Engineer: Which surface of the target does this binder cover? The target is the antitoxin Xre/MbcA/ParS toxin-binding domain-containing protein from Pseudomonas, and the binder is a nanobody.
Target sequence: MSPDQHDRYLEVLDAAKSLFGGDLDAALHWLSCPLKAFGGKAPAAMVTTRLETDTAIELIRRLEHGFVA
Starting binder sequence: QVQLQESGGGLVQAGGSLRLSCAASGSTSSIISMGWYRQAPGKEREFVAGITRGGKTYYADSVKGRFTISRDNDTVYLQMNSLKPEDTAVYYCAARAPDEDSPTGSVRYWGQGTQVTVSS

Predicted complex (target, then binder):
């Protein structure tokens, strides 16, 4: 993992931790799970480009705030 | 699996107050938010209030200023003040968890519902 990919991973981790209210174990578990929304990639793997990482963070934000159907 | 148990519903006069409780049990580490929906006879189920694991709260416009949602670990409370007859409904506790197919996280678990009846 390049230094840039590592930094992007930390961004995704911070977003997932916020989603789970600071529960790191729950966040790490979810980050490892492949999602159809990411074409079968886990959120932790969405770090190859800036755009891919922004997509993952946007999804995490939608999950956090999606109370209205 | 997560189980949700509501309590606190009942009959109350207009202007009165009730407090609903919802206790979550089971594999609750997957829950990202909890909240309340309500359904009056012949109407669609509608959002009332929600709270995230981080403590951010959301309210339907029709209850803002009268209802307060709060959370203590895996138990969520809904304080309902200044109740009106139009608040009469079955109130359902709801819990959201991420799933593979939903980018916004649909309600994954529902309680059985508790009746709230507000008489004029």
């Amino acid at each position: 993992m390049s230094p840039d990919q590592h930094d992007r991973y930390l961004e995704v981790l911070d977003a997932a931790k916020s989603l789970f209210g600071g529960d790191l174990d729950a966040a790490l578990h979810w980050l490892s799970c492949p999602l159809k929304a990411f074409g079968g990639k886990a959120p932790a793997a969405m770090v190859t480009t800036r755009l891919e990482t922004d997509t993952a963070i946007e999804l995490i934000r939608r999950l956090e705030h999606g109370f209205v159907a | 699996q997560v189980q949700l148990q509501e309590s606190g519903g009942g009959l109350v006069q207009a202007g009165g107050s009730l407090r609903l409780s919802c206790a979550a049990s089971g594999s609750t580490s997957s829950i990202i938010s909890m909240g309340w929906y309500r359904q009056a006879p012949g109407k669609e189920r509608e959002f009332v209030a929600g709270i995230t694991r981080g403590g951010k709260t959301y309210y339907a416009d029709s209850v803002k200023g009268r209802f307060t949602i709060s959370r203590d670990n895996d138990t969520v409370y809904l304080q309902m003040n200044s109740l009106k007859p139009e608040d009469t409904a079955v109130y359902y506790c709801a819990a959201r968890a991420p799933d593979e197919d939903s980018p916004t996280g649909s309600v994954r678990y529902w309680g059985q519902g508790t009746q709230v009846t507000v008489s004029s």

Analyst: It covers a mostly greasy patch with charged residues at its edges. Target helices supply Leu19, Phe20, Trp30, Leu59 and Leu63. Loops supply Asp23, the stretch from Cys33 to Ala37, and the tail around Phe67. In the starting model, binder Ile32 in CDR1 sits against Leu19, Phe20 and Leu63, while Arg53 in CDR2 forms a salt bridge with Asp23. CDR3 spans the rest: Arg96 near Gly66 and Phe67, Pro98 on Phe20 and Trp30, Asp101 paired with Lys36, and Pro103 on Leu59. Numbers simply count along each chain. Structures and binding effects alike are computed, not measured; they may be plausible, but they remain predictions.

Engineer: Trial 1 pairs Ile32Pro in CDR1 with Thr104Pro in CDR3. Up, down or flat: predicted binding after both?

Analyst: Down, by a large margin, so the starting design remains the running best. Ile32 had been packing on target Leu19, Phe20 and Leu63, and Thr104 only grazed Arg62 and Leu63. The double mutant has no reliable modelled pose, so its contacts can't be read. Proline stiffens the backbone, which may disturb either loop, but the pair doesn't show which mutation does the harm.

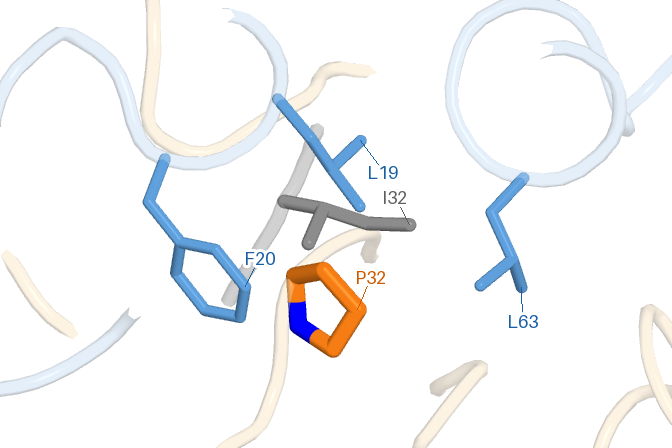
Close-up of Ile32Pro with target Leu19, Phe20 and Leu63; the old side chain is gray, the new one orange and the target residues blue. Dashes in these pictures mark polar contacts in a single prediction; some don't hold up in repeat predictions, and the text doesn't count them.

Engineer: Trial 2 is Lys56Arg, in CDR2. Please excuse the basic question, but what does it do to predicted affinity for the target?

Analyst: It leaves it about the same, and the mutation is not carried forward. Lys56 only grazed target His65; Arg56 rests against it more fully, and binder Pro98 also picks up Leu63. Both side chains are long and positively charged, which probably explains why so little changes.

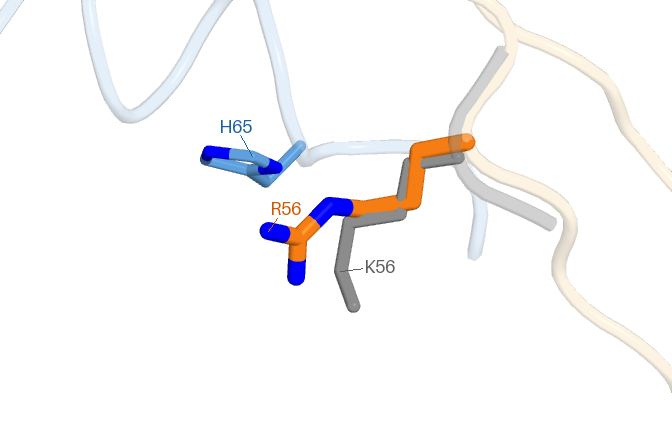
Close-up of Lys56Arg with target His65.

Engineer: Trial 3 joins Tyr58Thr in CDR2 with Gly105Thr in CDR3. Describe the predicted binding consequence.

Analyst: None, or close to it; the running best stays put. Tyr58 had hydrogen-bonded to target His65 and packed on Phe67, and Thr58 holds neither. Thr105, though, now packs on Gly66, where Gly105 made only light contact. The gain may offset the loss, but a paired trial can't confirm that.

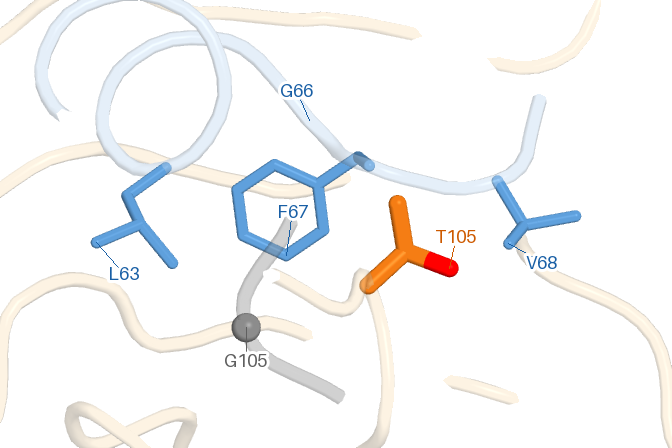
Close-up of Gly105Thr with target Leu63, Gly66, Phe67 and Val68.

Engineer: Trial 4 is Pro103Glu, in CDR3. Predicted binding: up, down or flat?

Analyst: Up, plainly, and Glu103 joins the running best. The contacts don't explain why. Pro103 had packed on target Leu59, whereas Glu103 has no lasting contact in this model. The only gain is elsewhere, where binder Arg53 now also packs on Gly21.

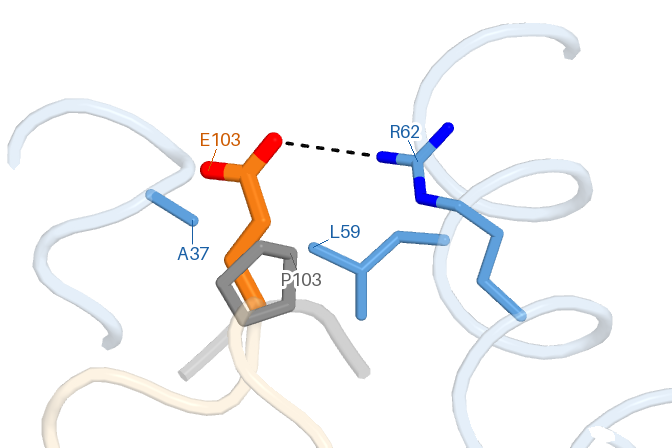
Close-up of Pro103Glu with target Ala37, Leu59 and Arg62.

Engineer: Trial 5 combines Tyr58Asp in CDR2 with Ser102His in CDR3. What does the pair do to predicted affinity?

Analyst: It reduces it sharply, so neither mutation is kept. Tyr58 had bonded to target His65 and packed on Phe67, and Ser102 had packed on Leu35. The variant yields no trustworthy pose. Losing Tyr58 is unlikely to be the whole story, since Thr58 was tolerated alongside Thr105. The new negative charge at 58 or the bulkier His102 could be to blame; the trial doesn't separate them.

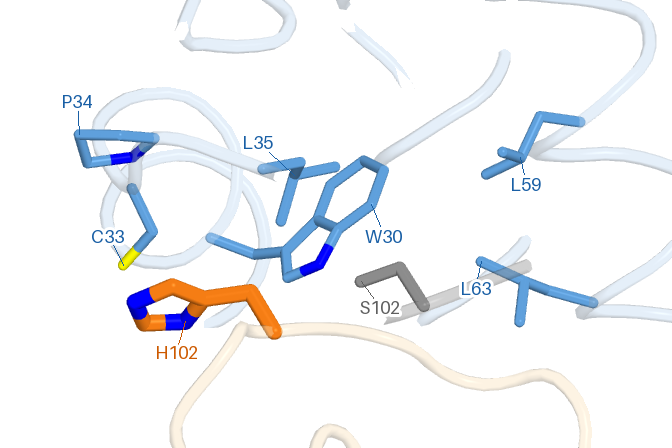
Close-up of Ser102His, with the variant laid onto the earlier design's pose, and target Trp30, Cys33, Pro34, Leu35, Leu59 and Leu63.

Engineer: Trial 6 is Glu100Gln, in CDR3. Its predicted effect on binding?

Analyst: None worth counting, and Glu100 stays in the running best. This residue's listed contact is a hydrogen bond between its backbone and that of target Lys36, and Gln100 keeps it. Because the side chain isn't part of that bond, removing its charge probably matters little here.

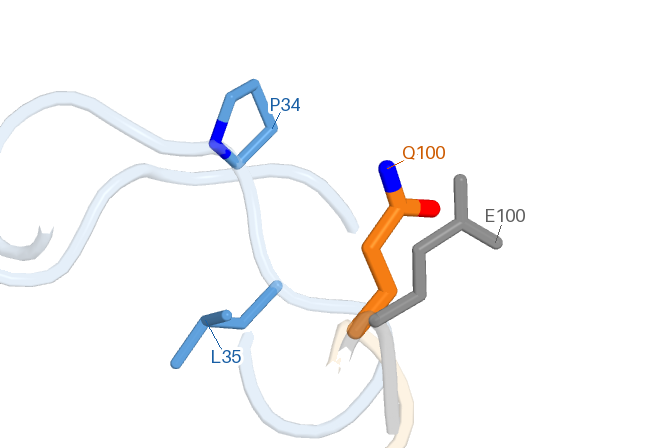
Close-up of Glu100Gln with target Pro34 and Leu35.

Engineer: Trial 7 is Arg53Pro, in CDR2. Up, down or flat, as predicted?

Analyst: Down, and heavily; Arg53 stays. It had formed a salt bridge with target Asp23, hydrogen-bonded to the backbone of Phe20, and packed on Phe20, Gly21 and Asp23. With Pro53 the model finds no dependable pose. Proline has no charge to offer Asp23, which is a likely part of the loss.

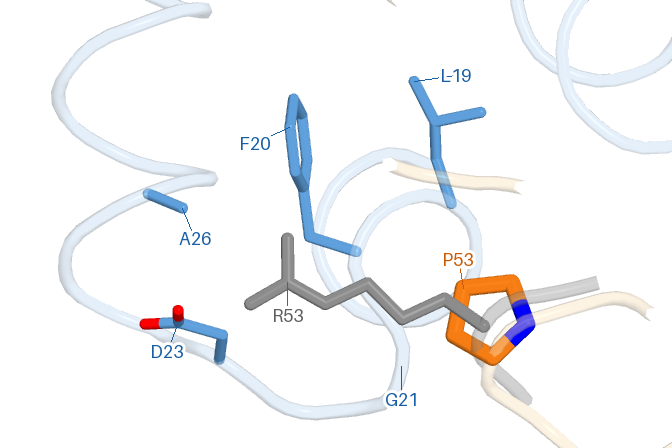
Close-up of Arg53Pro, with the variant laid onto the earlier design's pose, and target Leu19, Phe20, Gly21, Asp23 and Ala26.

Engineer: Trial 8 pairs Ile32Tyr in CDR1 with Asp101Asn in CDR3. Basic again, but what happens to predicted affinity?

Analyst: It is reduced, though not drastically, and the running best is unchanged. Tyr32 still packs on target Leu19, Phe20 and Leu63, as Ile32 did. Asn101 merely brushes Lys36, where Asp101 had made a salt bridge. Losing that charge pairing may contribute, but Arg53 and Arg96 also give up some contacts, and the two mutations aren't separated.

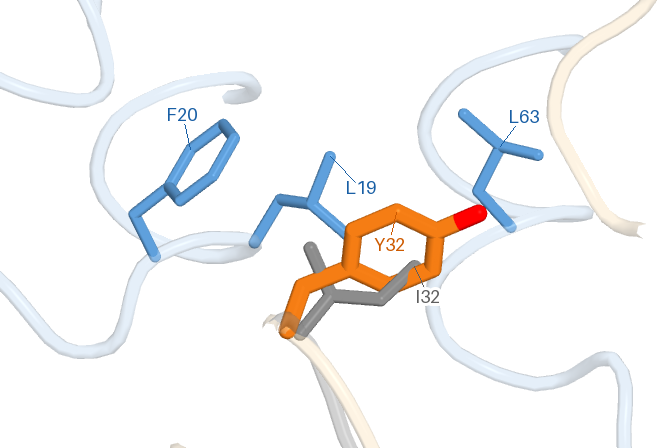
Close-up of Ile32Tyr with target Leu19, Phe20 and Leu63.

Engineer: Trial 9 brings three mutations: Gly50His and Thr52Asn in CDR2, and Arg96Trp in CDR3. The predicted binding consequence?

Analyst: Decline, and a large one; none of the three is kept. Gly50 and Thr52 had touched the target only lightly, around Phe67. Arg96 had hydrogen-bonded to the backbone of Leu63 and Gly66 and packed on Gly66 and Phe67. The triple mutant has no pose firm enough to interpret. His50 and Trp96 both add bulk close to the target, which may be hard to fit, but the blame can't be divided.

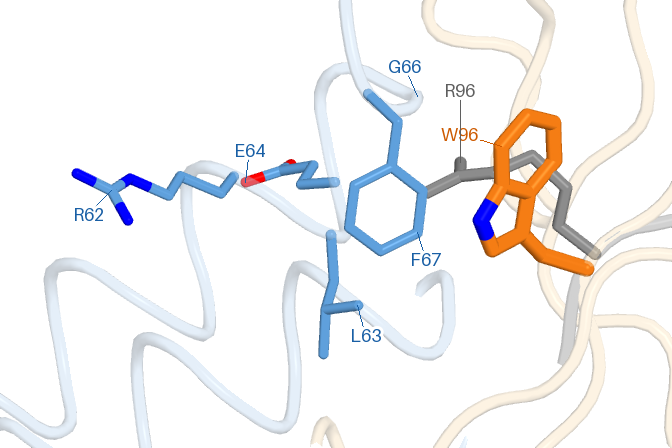
Close-up of Arg96Trp with target Arg62, Leu63, Glu64, Gly66 and Phe67.

Engineer: Trial 10 joins Ile51Met in CDR2 with Thr104Asp in CDR3. Predicted binding up, down or flat?

Analyst: Up, plainly, and both mutations enter the running best. Neither new side chain does much directly: Met51 skims target Phe67 as Ile51 did, and Asp104 just reaches Leu63. The clearer gains are at neighbours. Glu103 now packs on Leu35 and hydrogen-bonds to the backbone of Lys36, and Pro98 packs on Leu63. Those contacts may explain the improvement, but not which mutation brings it.

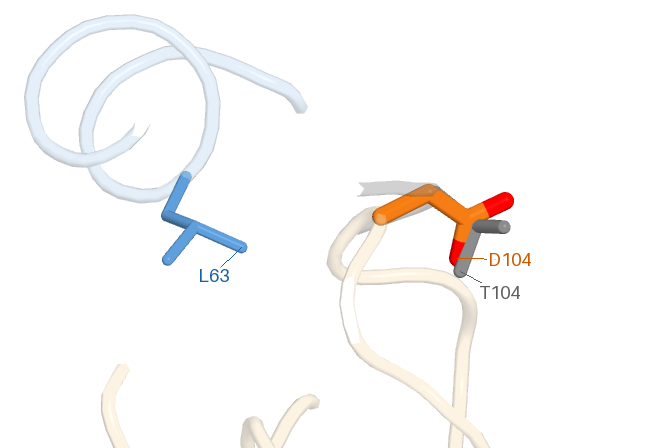
Close-up of Thr104Asp with target Leu63.

Engineer: Trial 11 tests Glu100Gln again, now on the updated running best. What does it do to predicted affinity?

Analyst: It leaves it about where it was, so Glu100 stays for now. Glu100 had packed on target Lys36, and Gln100 touches it only lightly. The two side chains are similar in size and both polar, which may be why the swap costs little.

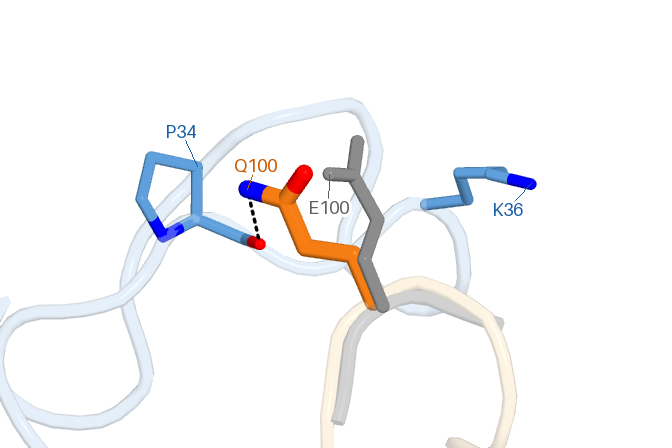
Close-up of Glu100Gln with target Pro34 and Lys36.

Engineer: Trial 12 combines Gly54Asn in CDR2 with Glu103Ser in CDR3. A verdict on the predicted consequence?

Analyst: Decline, of moderate size; the running best holds. Asn54 gains a hydrogen bond to target Glu64. Glu103, however, had packed on Leu35 and Lys36 and hydrogen-bonded to the backbone of Lys36 and Ala37, while Ser103 manages only glancing contacts. Serine is shorter and uncharged, so it probably can't replace glutamate here, although Asn54 hasn't been cleared.

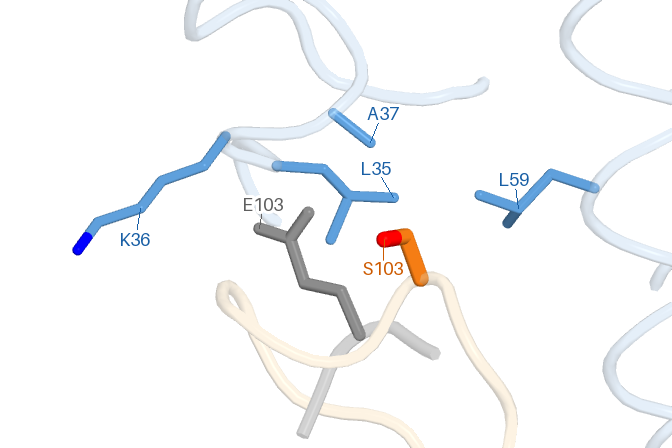
Close-up of Glu103Ser with target Leu35, Lys36, Ala37 and Leu59.

Engineer: Trial 13 groups Met51Ile in CDR2 with Arg96Leu and Glu100Gln in CDR3. Up, down or flat in the predictions?

Analyst: Up, plainly, and all three are carried forward, which returns position 51 to its starting isoleucine. Leu96 packs on target Gly66 but gives up Arg96's hydrogen bond to the backbone of Leu63 and its packing on Phe67. Gln100 now packs on Cys33 and Leu35, bonds to the backbone of Pro34, and pairs backbone to backbone with Lys36. Binder Tyr37 and Ala94 also pick up Phe67. Gln100 alone was neutral on this same background, so the gain seems to need Ile51, Leu96 or the combination.

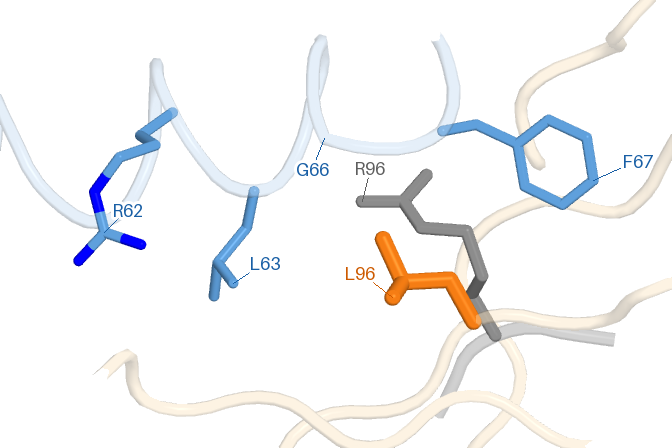
Close-up of Arg96Leu with target Arg62, Leu63, Gly66 and Phe67.

Engineer: Trial 14 pairs Lys56Arg in CDR2 with Pro98Val in CDR3. What does that do to predicted affinity?

Analyst: It raises it by a large margin, and both mutations join the running best. Val98 keeps Pro98's packing on target Phe20 and Trp30, as suits a greasy side chain on a greasy surface. Arg56 only brushes His65. Binder Arg108 newly packs on Phe67 and hydrogen-bonds to its backbone. These changes look modest beside the size of the gain, which they don't fully explain. Arg56 alone was neutral on the starting design, but its share here is unknown.

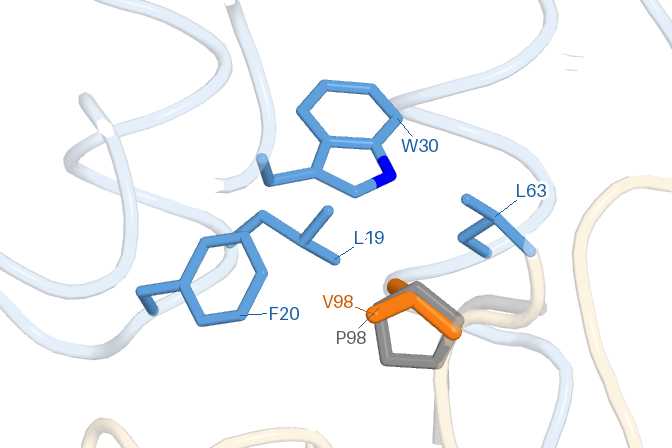
Close-up of Pro98Val with target Leu19, Phe20, Trp30 and Leu63.

Engineer: Trial 15 joins Ile32Phe in CDR1 with Leu96Met in CDR3. The predicted effect on binding?

Analyst: Decline, plain but not severe, so Ile32 and Leu96 remain. Phe32 still packs on target Leu19 and Leu63 but loses Phe20. Met96 has no stable contact, where Leu96 had packed on Gly66 and Phe67. Tyr37 and Ala94 also let go of Phe67, though Tyr58 gains it. The weaker greasy packing fits the result, without showing which mutation matters more.

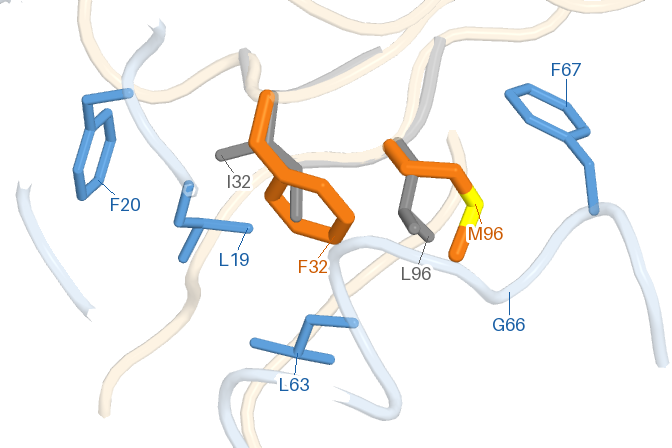
Close-up of Ile32Phe and Leu96Met with target Leu19, Phe20, Leu63, Gly66 and Phe67.

Engineer: Trial 16 combines Asp101Glu with Asp104Pro, both in CDR3. Predicted binding up, down or flat?

Analyst: Down, by a wide margin, and neither is kept. Glu101 actually gains a salt bridge with target Lys36, which Asp101 only brushed. Against that, the hydrogen bond from the backbone of residue 104 to Arg62 disappears, as do Gln100's bond to the backbone of Pro34 and Glu103's salt bridge with Lys36. Proline also removes the negative charge near Arg62. These losses may outweigh the new pairing, but the two mutations came together.

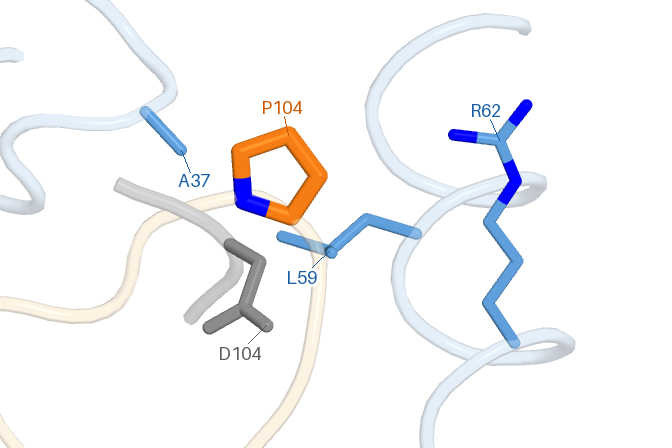
Close-up of Asp104Pro with target Ala37, Leu59 and Arg62.

Engineer: Trial 17 pairs Ala95Phe with Arg108Ser, again in CDR3. What does it do to predicted affinity?

Analyst: It reduces it, clearly though not hugely; the running best stands. Arg108 had packed on target Phe67 and hydrogen-bonded to the backbone of Gly66 and Phe67, and Ser108 keeps none of this. Phe95 finds no lasting contact, and Ala94 and Leu96 lose Phe67. Serine's shorter reach is a likely factor, but Phe95 could share the blame.

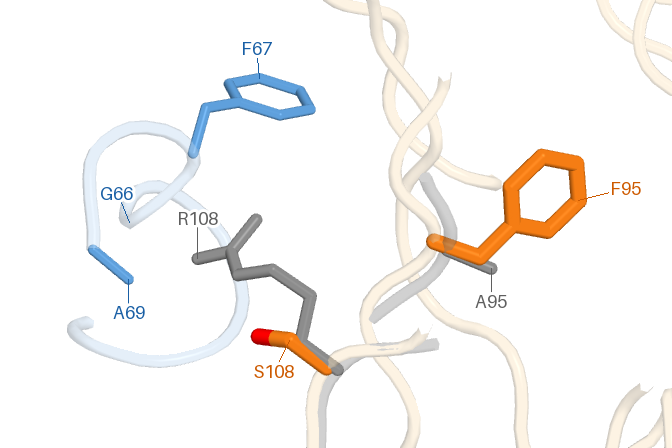
Close-up of Arg108Ser and Ala95Phe with target Gly66, Phe67 and Ala69.

Engineer: Trial 18 is Asp104Pro by itself. A verdict on the predicted binding consequence?

Analyst: Decline, and a large one, so Asp104 stays. Here the mutation stands alone, so the loss is its own. Pro104 packs on target Leu59, Arg62 and Leu63, and Val98 gains Leu63, yet the backbone hydrogen bond to Arg62 is gone. Tyr37, Phe47 and Ala94 also lose contacts with the target's tail. Added greasy contact apparently doesn't make up for these losses.

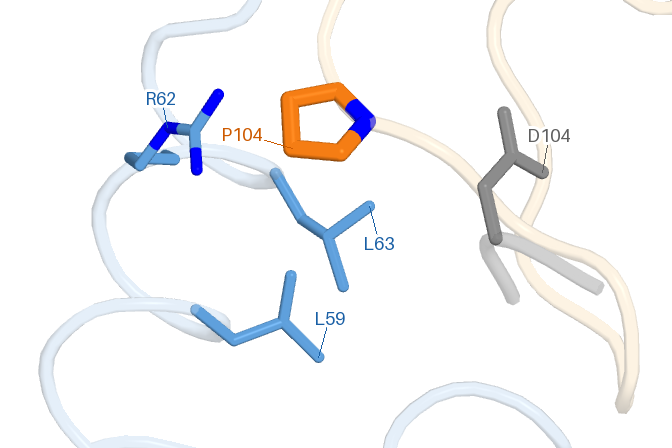
Close-up of Asp104Pro, with the old binder laid onto the new pose, and target Leu59, Arg62 and Leu63.

Engineer: Which design is the overall best, and how does it differ from the start?

Analyst: It is the running best from trial 14, predicted to bind far better than the start. It carries Lys56Arg, Arg96Leu, Pro98Val, Glu100Gln, Pro103Glu and Thr104Asp.
Final binder sequence: QVQLQESGGGLVQAGGSLRLSCAASGSTSSIISMGWYRQAPGKEREFVAGITRGGRTYYADSVKGRFTISRDNDTVYLQMNSLKPEDTAVYYCAALAVDQDSEDGSVRYWGQGTQVTVSS

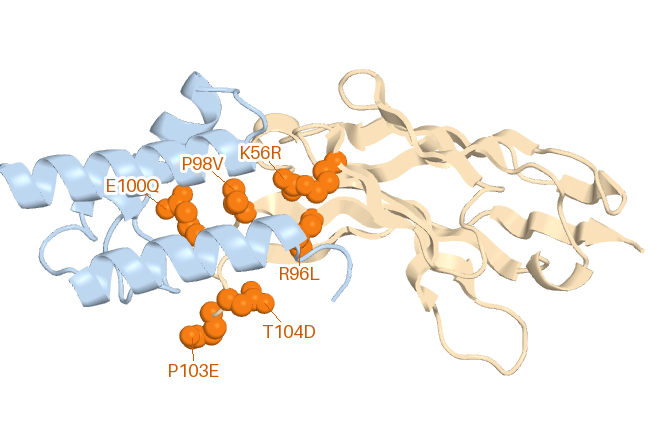
The whole final complex, with the target pale blue, the binder pale orange, and the side chains that differ from the start shown as orange spheres.

Engineer: So what does this target want from a binder?

Analyst: The predictions favor a long, positive side chain at binder position 53, where arginine pairs with target Asp23; proline there is heavily penalised. At 104 they favor aspartate and firmly reject proline. At 103 glutamate beats proline, and in the final model it forms a salt bridge with Lys36; serine did worse, though in company with Asn54.

The greasy patch calls for compact hydrophobic side chains. Isoleucine at 32 is the safest choice, since proline, tyrosine and phenylalanine all sat in losing pairs. Valine at 98 and leucine at 96 belong to the best design, but each arrived with other mutations, so their separate worth is unproven. Arginine at 108 appears useful for holding the tail at Phe67, again on paired evidence.

Some positions are more forgiving. Glutamate and glutamine at 100 are interchangeable when swapped alone, and Lys56Arg by itself was neutral on the starting design. Threonine at 58 was tolerated alongside Thr105, while aspartate there failed alongside His102. Asp101 is best left alone for now, because both replacements came in losing pairs.

Above all, avoid proline at 53 and 104, and be wary of adding bulk at 50, 95 and 96, where the larger side chains appeared only in losing combinations.